User: The target is SOUL heme-binding protein from Otomorpha: MLKALGQVLFTGLQVPKYTTAESKGKDYEIRTYEAATWVSVTLKGTQGDAVMKEGFGKLFKYIQGENDKKVKVDMTAPVTCRIEPGAGPASESSFTVSFFIPQEHQADPPTPSSPGAGH
The starting binder is a nanobody, numbered sequentially: EVQLQESGGGLVQAGGSLRLSCAASGSSFSGLIIGWYRQAPGKQREVVAVILPGGGAFYVDSVKGRFTISRDNAKNTVYLQMNSLKPEDTAVYYCNVLYGLGVRPPEWGKGTLVTVSS

In silico complex, binder last:
């Protein structure tokens, strides 16, 4: 249990709590996030920039009030993108873009109104 | 690690324009998602605009059509062009990183004050 290490705090965007499970220098890091709810949208496509723009846009509308509670939700970090290679024609992949839902909304998160978004 | 510095604020009359700059040092902006935020006196800090590495831009409704976020990766700088300014736009403006490989979001900087007189 590394509570003292987890208190290296940012005075910035809210970030989900995590521990570092594995690190290989500057190449990558594996993080274990505490159980929490994220809001996500899944899209199919072949061009990551276009898919990221569409996915981010839907999540941005969600945090600006396009949700069942009509409330603004604070922006957090990080934004994640999970890519699953498709077996379909034209090599389409499935992209899941997610925002961490800030702590003040974790107990009862607003439900997205945008098609394809959910928590 | 990336360090950000905001500049370009000032006093302007309603209807006027200002351009804010968010300059990075220590690492490249390419690959980062950068946001502009503002905090008016007595209010919570709120997002204003976000720009993706590919140039996709997003705005809150209160500034849509008046503000333009842009990036110049060669200069490691993100801009916020603010036109048709209103007294309600008076705030300290900040930039920060939402996402980047190997990059932790930095602490909020001092920001740059924008005052819009009526």
């Amino acid at each position: 249990m590394l509570k003292a290490l987890g208190q290296v705090l940012f005075t910035g965007l809210q970030v989900p709590k995590y521990t570092t499970a594995e690190s290989k220098g500057k190449d990558y890091e594996i993080r274990t996030y505490e159980a929490a709810t994220w809001v996500s949208v899944t899209l199919k496509g072949t061009q990551g920039d276009a898919v990221m723009k569409e996915g981010f846009g839907k999540l941005f509308k969600y945090i600006q009030g396009e949700n069942d509670k009509k409330v603004k939700v604070d922006m957090t970090a990080p934004v994640t993108c999970r890519i699953e290679p498709g077996a379909g024609p034209a090599s389409e992949s499935s992209f899941t873009v997610s925002f961490f839902i800030p702590q003040e909304h974790q107990a009862d998160p607003p439900t997205p109104s945008s098609p394809g978004a959910g928590h | 690690e990336v360090q950000l510095q905001e500049s370009g604020g000032g006093l302007v009359q309603a209807g006027g324009s200002l351009r804010l700059s968010c300059a990075a040092s220590g690492s490249s902006f390419s690959g980062l998602i950068i946001g502009w935020y503002r905090q008016a006196p007595g209010k919570q800090r709120e997002v204003v605009a976000v720009i993706l590495p590919g140039g996709g831009a997003f705005y809150v409704d209160s500034v849509k059509g008046r503000f333009t976020i842009s990036r110049d990766n060669a200069k490691n700088t993100v801009y916020l062009q603010m036109n048709s300014l209103k007294p309600e736009d008076t705030a300290v403006y900040y930039c920060n990183v939402l996402y980047g490989l190997g990059v932790r979001p930095p602490e909020w900087g001092k920001g740059t004050l924008v005052t819009v007189s009526s």
How does it sit?

Model: All structures and binding effects here are computed, not measured. The binder's CDR2 and neighbouring framework cover the target's helical M52, K53, F56, G57, F60 and Q64. Binder Y37, L98 and W108 gather around target loop residue L13, and L98 also reaches target M75.

User: Binder I33 in CDR1 contacts target F56, and L98 is in CDR3. Tell me whether I to V at position 33 plus L to V at position 98 affects binding.

Model: It seems to: predicted binding weakens. V33 keeps target F56, but V98 holds only M75, probably being too short to reach L13.

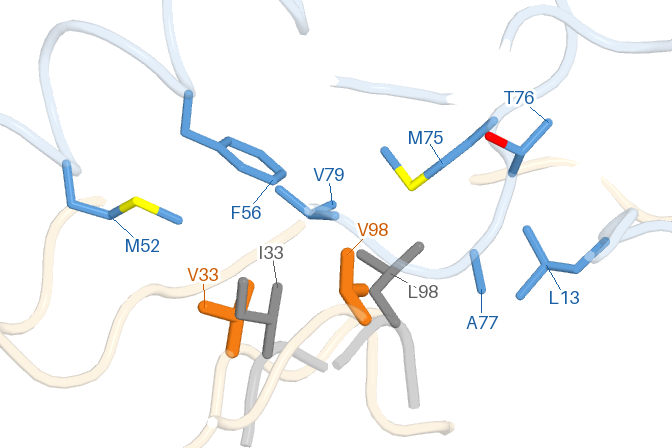
Valines at 33 and 98 near target L13, F56 and M75, with old side chains gray, new ones orange and target residues blue. Each close-up shows one of several predicted models, with close polar atoms joined by dashes; the text goes by what most predictions agree on, which may be fewer bonds.

User: Binder G56 grazes target K53, F58 spans K53, F56, G57 and F60, and P105 brushes V15 and A77. With G to R at position 56, F to L at position 58 and P to S at position 105, would binding strengthen?

Model: No, it is predicted to weaken sharply. No reliable pose emerges, though losing F58's broad aromatic face is a plausible cause.

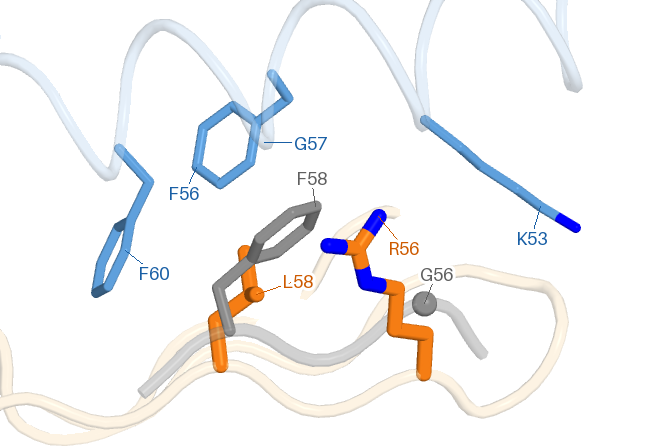
Arginine 56 and leucine 58 near target K53, F56 and F60.

User: Binder R104 skims target Y18. Does R to P at position 104, with G to S at position 56 and L to N at position 98, favour binding or disfavour it?

Model: Favours it, in the prediction, making this the incumbent. S56 rests against target K53, and P104 grazes R31. N98 gives up L13, keeps M75 and forms a backbone-to-backbone hydrogen bond with V79. The loop may seat better, though no mutation is isolated.

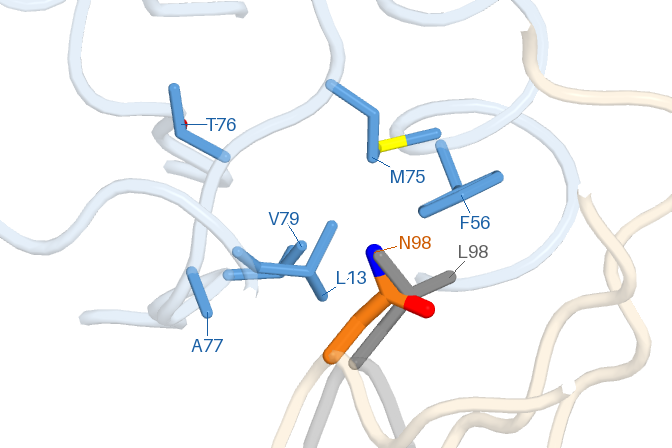
Asparagine 98 near target M75 and V79.

User: Binder L52 contacts target M52, K53 and F56, while L101 has no steady partner. Do L to V at position 52, F to L at position 58 and L to F at position 101 weaken or strengthen association?

Model: They weaken it greatly, as modelled. V52 keeps only target F56, L58 loses K53, and F101 merely brushes V79. The smaller side chains likely leave the helix underpacked.

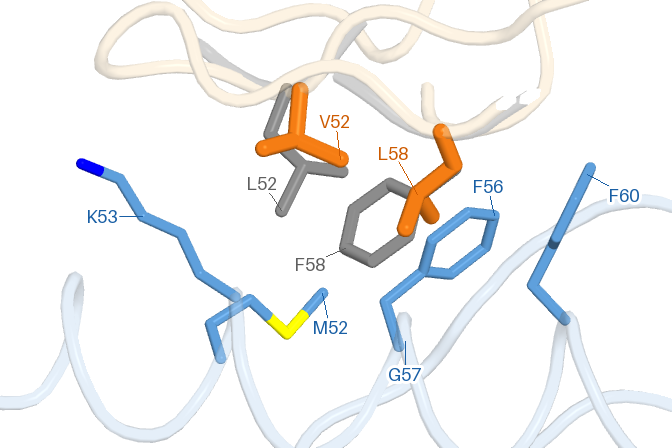
Valine 52 and leucine 58 near target M52, K53 and F56.

User: Binder V50 leans on target F56. Up, down, or flat: binding after V to F at position 50, F to D at position 58 and L to E at position 101?

Model: Far down, by prediction, with no dependable pose. Aspartate at 58 would put a charge against a largely nonpolar patch, which is probably costly.

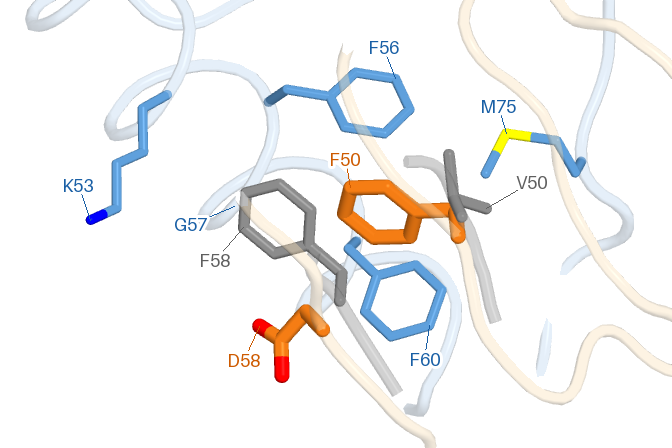
Phenylalanine 50 and aspartate 58 near target F56 and F60.

User: Binder N98 holds target M75 and V79, and Y99 grazes V79. Do N to V at position 98 and Y to F at position 99 improve complementarity?

Model: No, predicted binding worsens. F99 packs against target V79, but the backbone bond at 98 disappears. Branched valine may disturb that pairing.

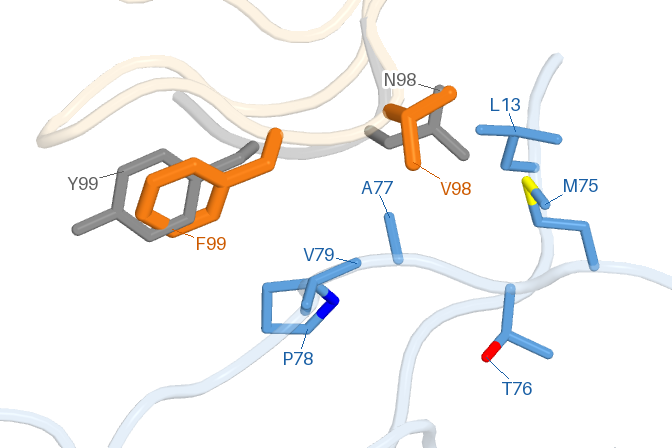
Valine 98 and phenylalanine 99 near target M75 and V79.

User: Binder G102 and V103 skim target E29 and R31. Tell me whether N to F at position 98, G to N at position 102 and V to P at position 103 affect binding.

Model: They seem to: computed binding weakens. N102 and P103 make only glancing contacts. F98 reaches target L13 but loses the V79 bond, apparently a poor trade.

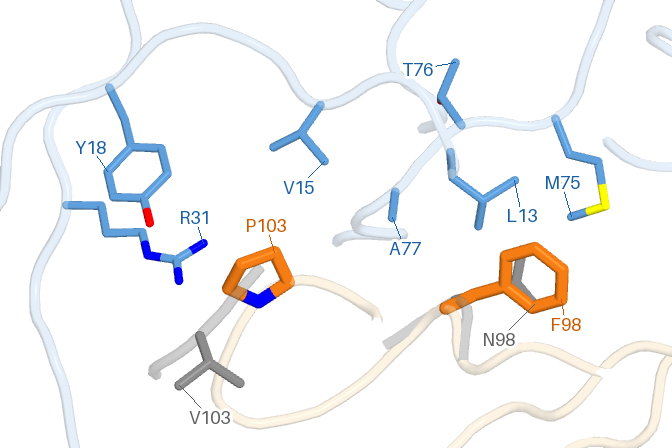
Phenylalanine 98 and proline 103 near target L13, R31 and M75.

User: Binder L52 lies on the helix, N96 on target L13 and E107 on T11. Would L to F at position 52, N to V at position 96 and E to G at position 107 strengthen binding?

Model: No, it is expected to fall steeply. Three interface residues change together, and without a credible pose the cause stays open.

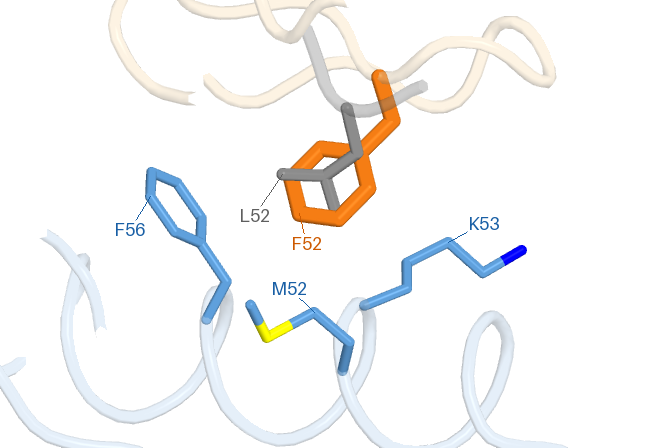
Phenylalanine 52 near target M52, K53 and F56.

User: Binder I34 has no steady contact, and Y99 and V103 only slight ones. Do I to L at position 34, Y to G at position 99 and V to T at position 103 favour binding or disfavour it?

Model: They are predicted to favour it, and are carried forward. L34 and G99 have no steady partners, T103 grazes target R31, and N98 gains P78. Glycine's flexibility may help its neighbour settle.

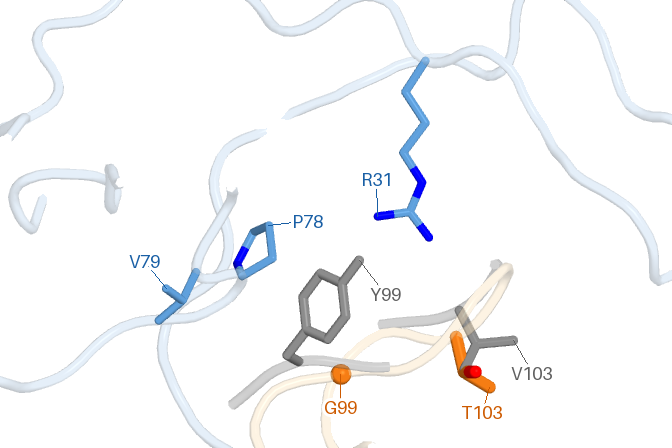
Glycine 99 and threonine 103 near target R31, P78 and V79.

User: Binder L52 now contacts target M52 and F56, Y59 brushes F60, and P105 presses on L13, V15 and A77. Do L to Y at position 52, Y to R at position 59 and P to T at position 105 weaken or strengthen association?

Model: They weaken it substantially in the prediction. Y52 and R59 keep the same partners, but T105 loosens, and N98 loses target T76, A77 and P78. CDR3 seems to be unseated.

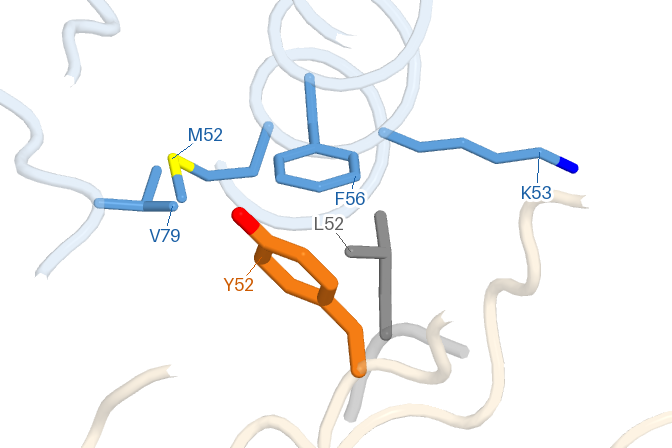
Tyrosine 52 near target M52 and F56.

User: Binder I33 touches target F56 and V79, and G54 skims D49. Up, down, or flat after I to L at position 33, G to F at position 54 and P to V at position 105?

Model: Predicted about flat, so the incumbent stays. The pose shifts: L33 keeps both partners and F54 meets target D49, while V105 only grazes Y18 and R31. Gains and losses may cancel.

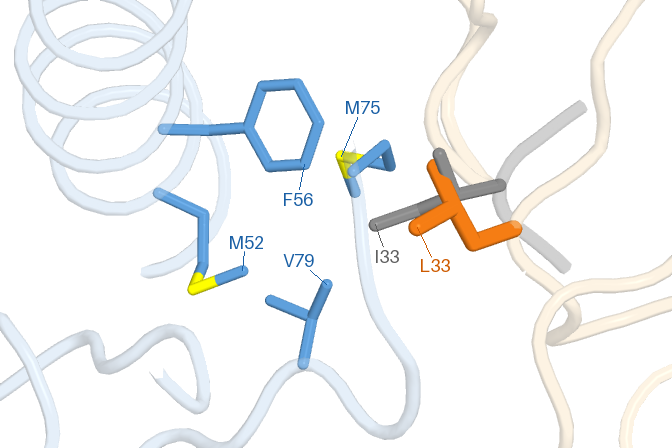
Leucine 33 near target F56 and V79.

User: Binder S28 and G31, in CDR1, have no steady contacts. Do S to N at position 28 and G to S at position 31 improve complementarity?

Model: Yes, modelled binding improves, and this variant becomes the incumbent. Neither new residue contacts the target, so the effect is presumably indirect. Binder N98 regains target M75 and the V79 bond, and T103 hydrogen-bonds to R31, although I33 leaves F56 and E46 loses a salt bridge with K72.

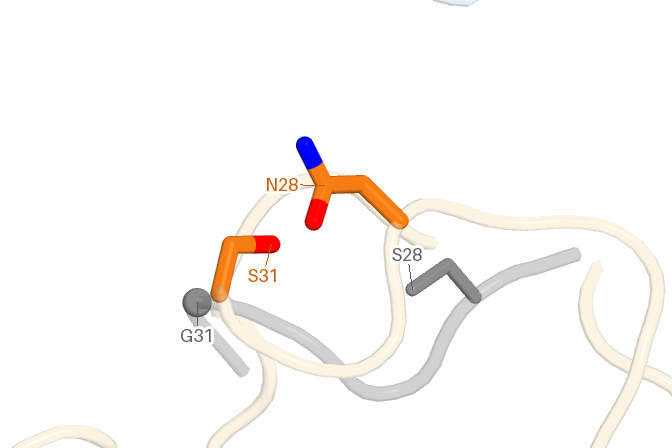
Asparagine 28 and serine 31, with the old binder laid onto the new pose and no target residue close enough to draw.

User: Binder I33 contacts target V79, Y59 brushes F60, and T103 bonds to R31. Tell me whether I to F at position 33, Y to F at position 59 and T to N at position 103 affect binding.

Model: They seem to: predicted binding weakens. F33 adds target M52 and F56, and F59 still brushes F60, but N103 lets go of R31. That lost bond may outweigh the extra packing.

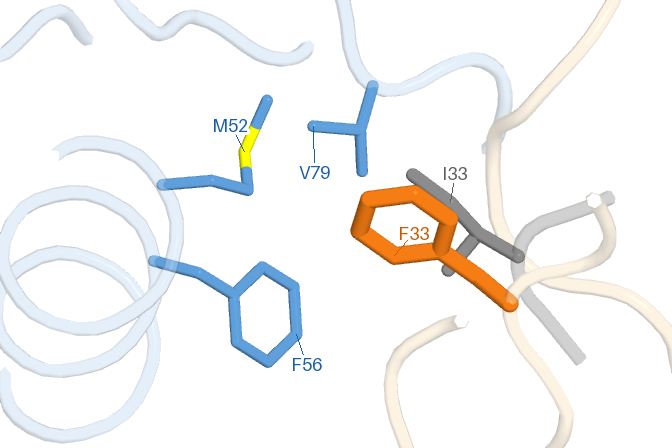
Phenylalanine 33 near target M52, F56 and V79.

User: Binder N98 engages target M75, T76 and V79, and L101 grazes D27. Would N to F at position 98 and L to I at position 101 strengthen binding?

Model: No, it is predicted to drop sharply. F98 adds target L13 and keeps the V79 bond, but its ring cannot hydrogen-bond to T76's backbone. I101 has no steady contact, and T103 loses R31. Those polar links probably matter.

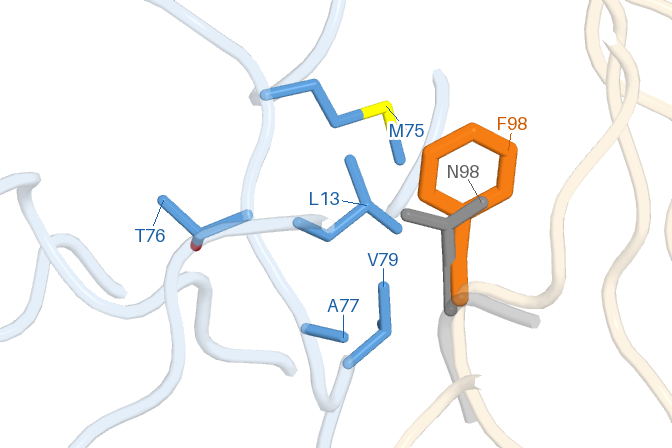
Phenylalanine 98 near target L13, M75 and T76.

User: Binder L52 still contacts target M52 and F56, and N96 contacts L13. Do L to Y at position 52 and N to E at position 96 favour binding or disfavour it?

Model: They strongly disfavour it, as computed. Both keep their partners, yet N98 loses target M75 and T76. Tyrosine's bulk or a charge beside L13 could be responsible.

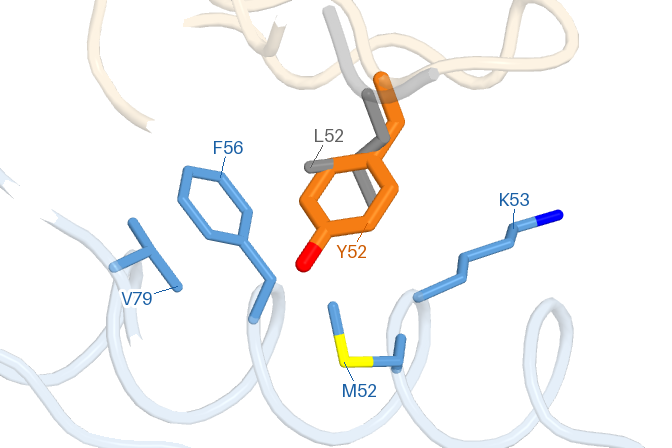
Tyrosine 52 near target M52 and F56.

User: Binder V50 still leans on target F56. Do V to T at position 50, N to Y at position 96 and L to N at position 101 weaken or strengthen association?

Model: They weaken it, by prediction, and the pose shifts. T50 adds target F60, N101 has no steady partner, and Y96 takes L13 and M75, apparently displacing binder Y37 from both and N98 from M75.

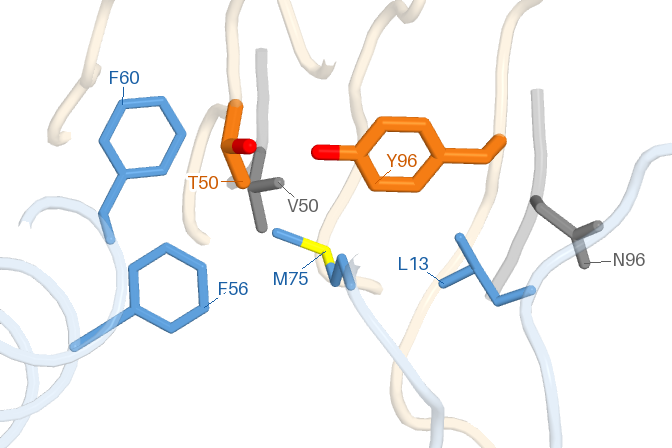
Threonine 50 and tyrosine 96 near target L13, F60 and M75.

User: Which design is best overall, and what does this target want?

Model: The best carries N28, S31, L34, S56, N98, G99, T103 and P104, with a confident pose and far better predicted binding than the start: EVQLQESGGGLVQAGGSLRLSCAASGSNFSSLILGWYRQAPGKQREVVAVILPGGSAFYVDSVKGRFTISRDNAKNTVYLQMNSLKPEDTAVYYCNVNGGLGTPPPEWGKGTLVTVSS

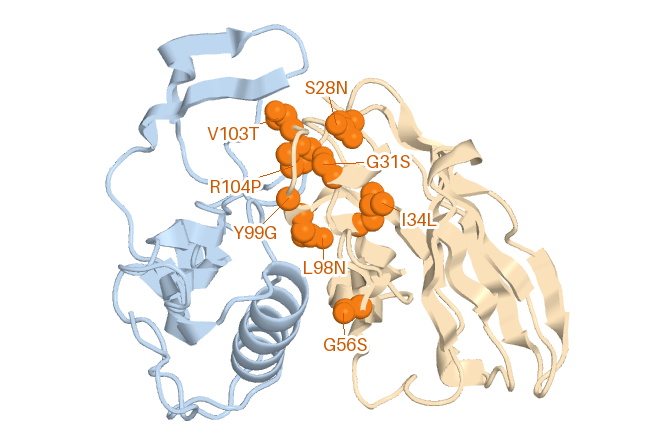
The final complex, target pale blue and binder pale orange, with changed side chains as orange spheres.

The predictions favour nonpolar cover for the target helix: binder L52 on M52 and F56, and aromatic F58 across K53, F56, G57 and F60, supported by V47 and V50. Binder Y37, N96, P104 and W108 surround target L13. Small polar side chains suit binder 98, by target M75, T76 and V79, and binder 103, where threonine bonds to R31.

They argue against replacing L52 or F58, putting valine or phenylalanine at 98, and adding bulk or charge at 96. Because mutations always come in groups, each of these preferences is an inference.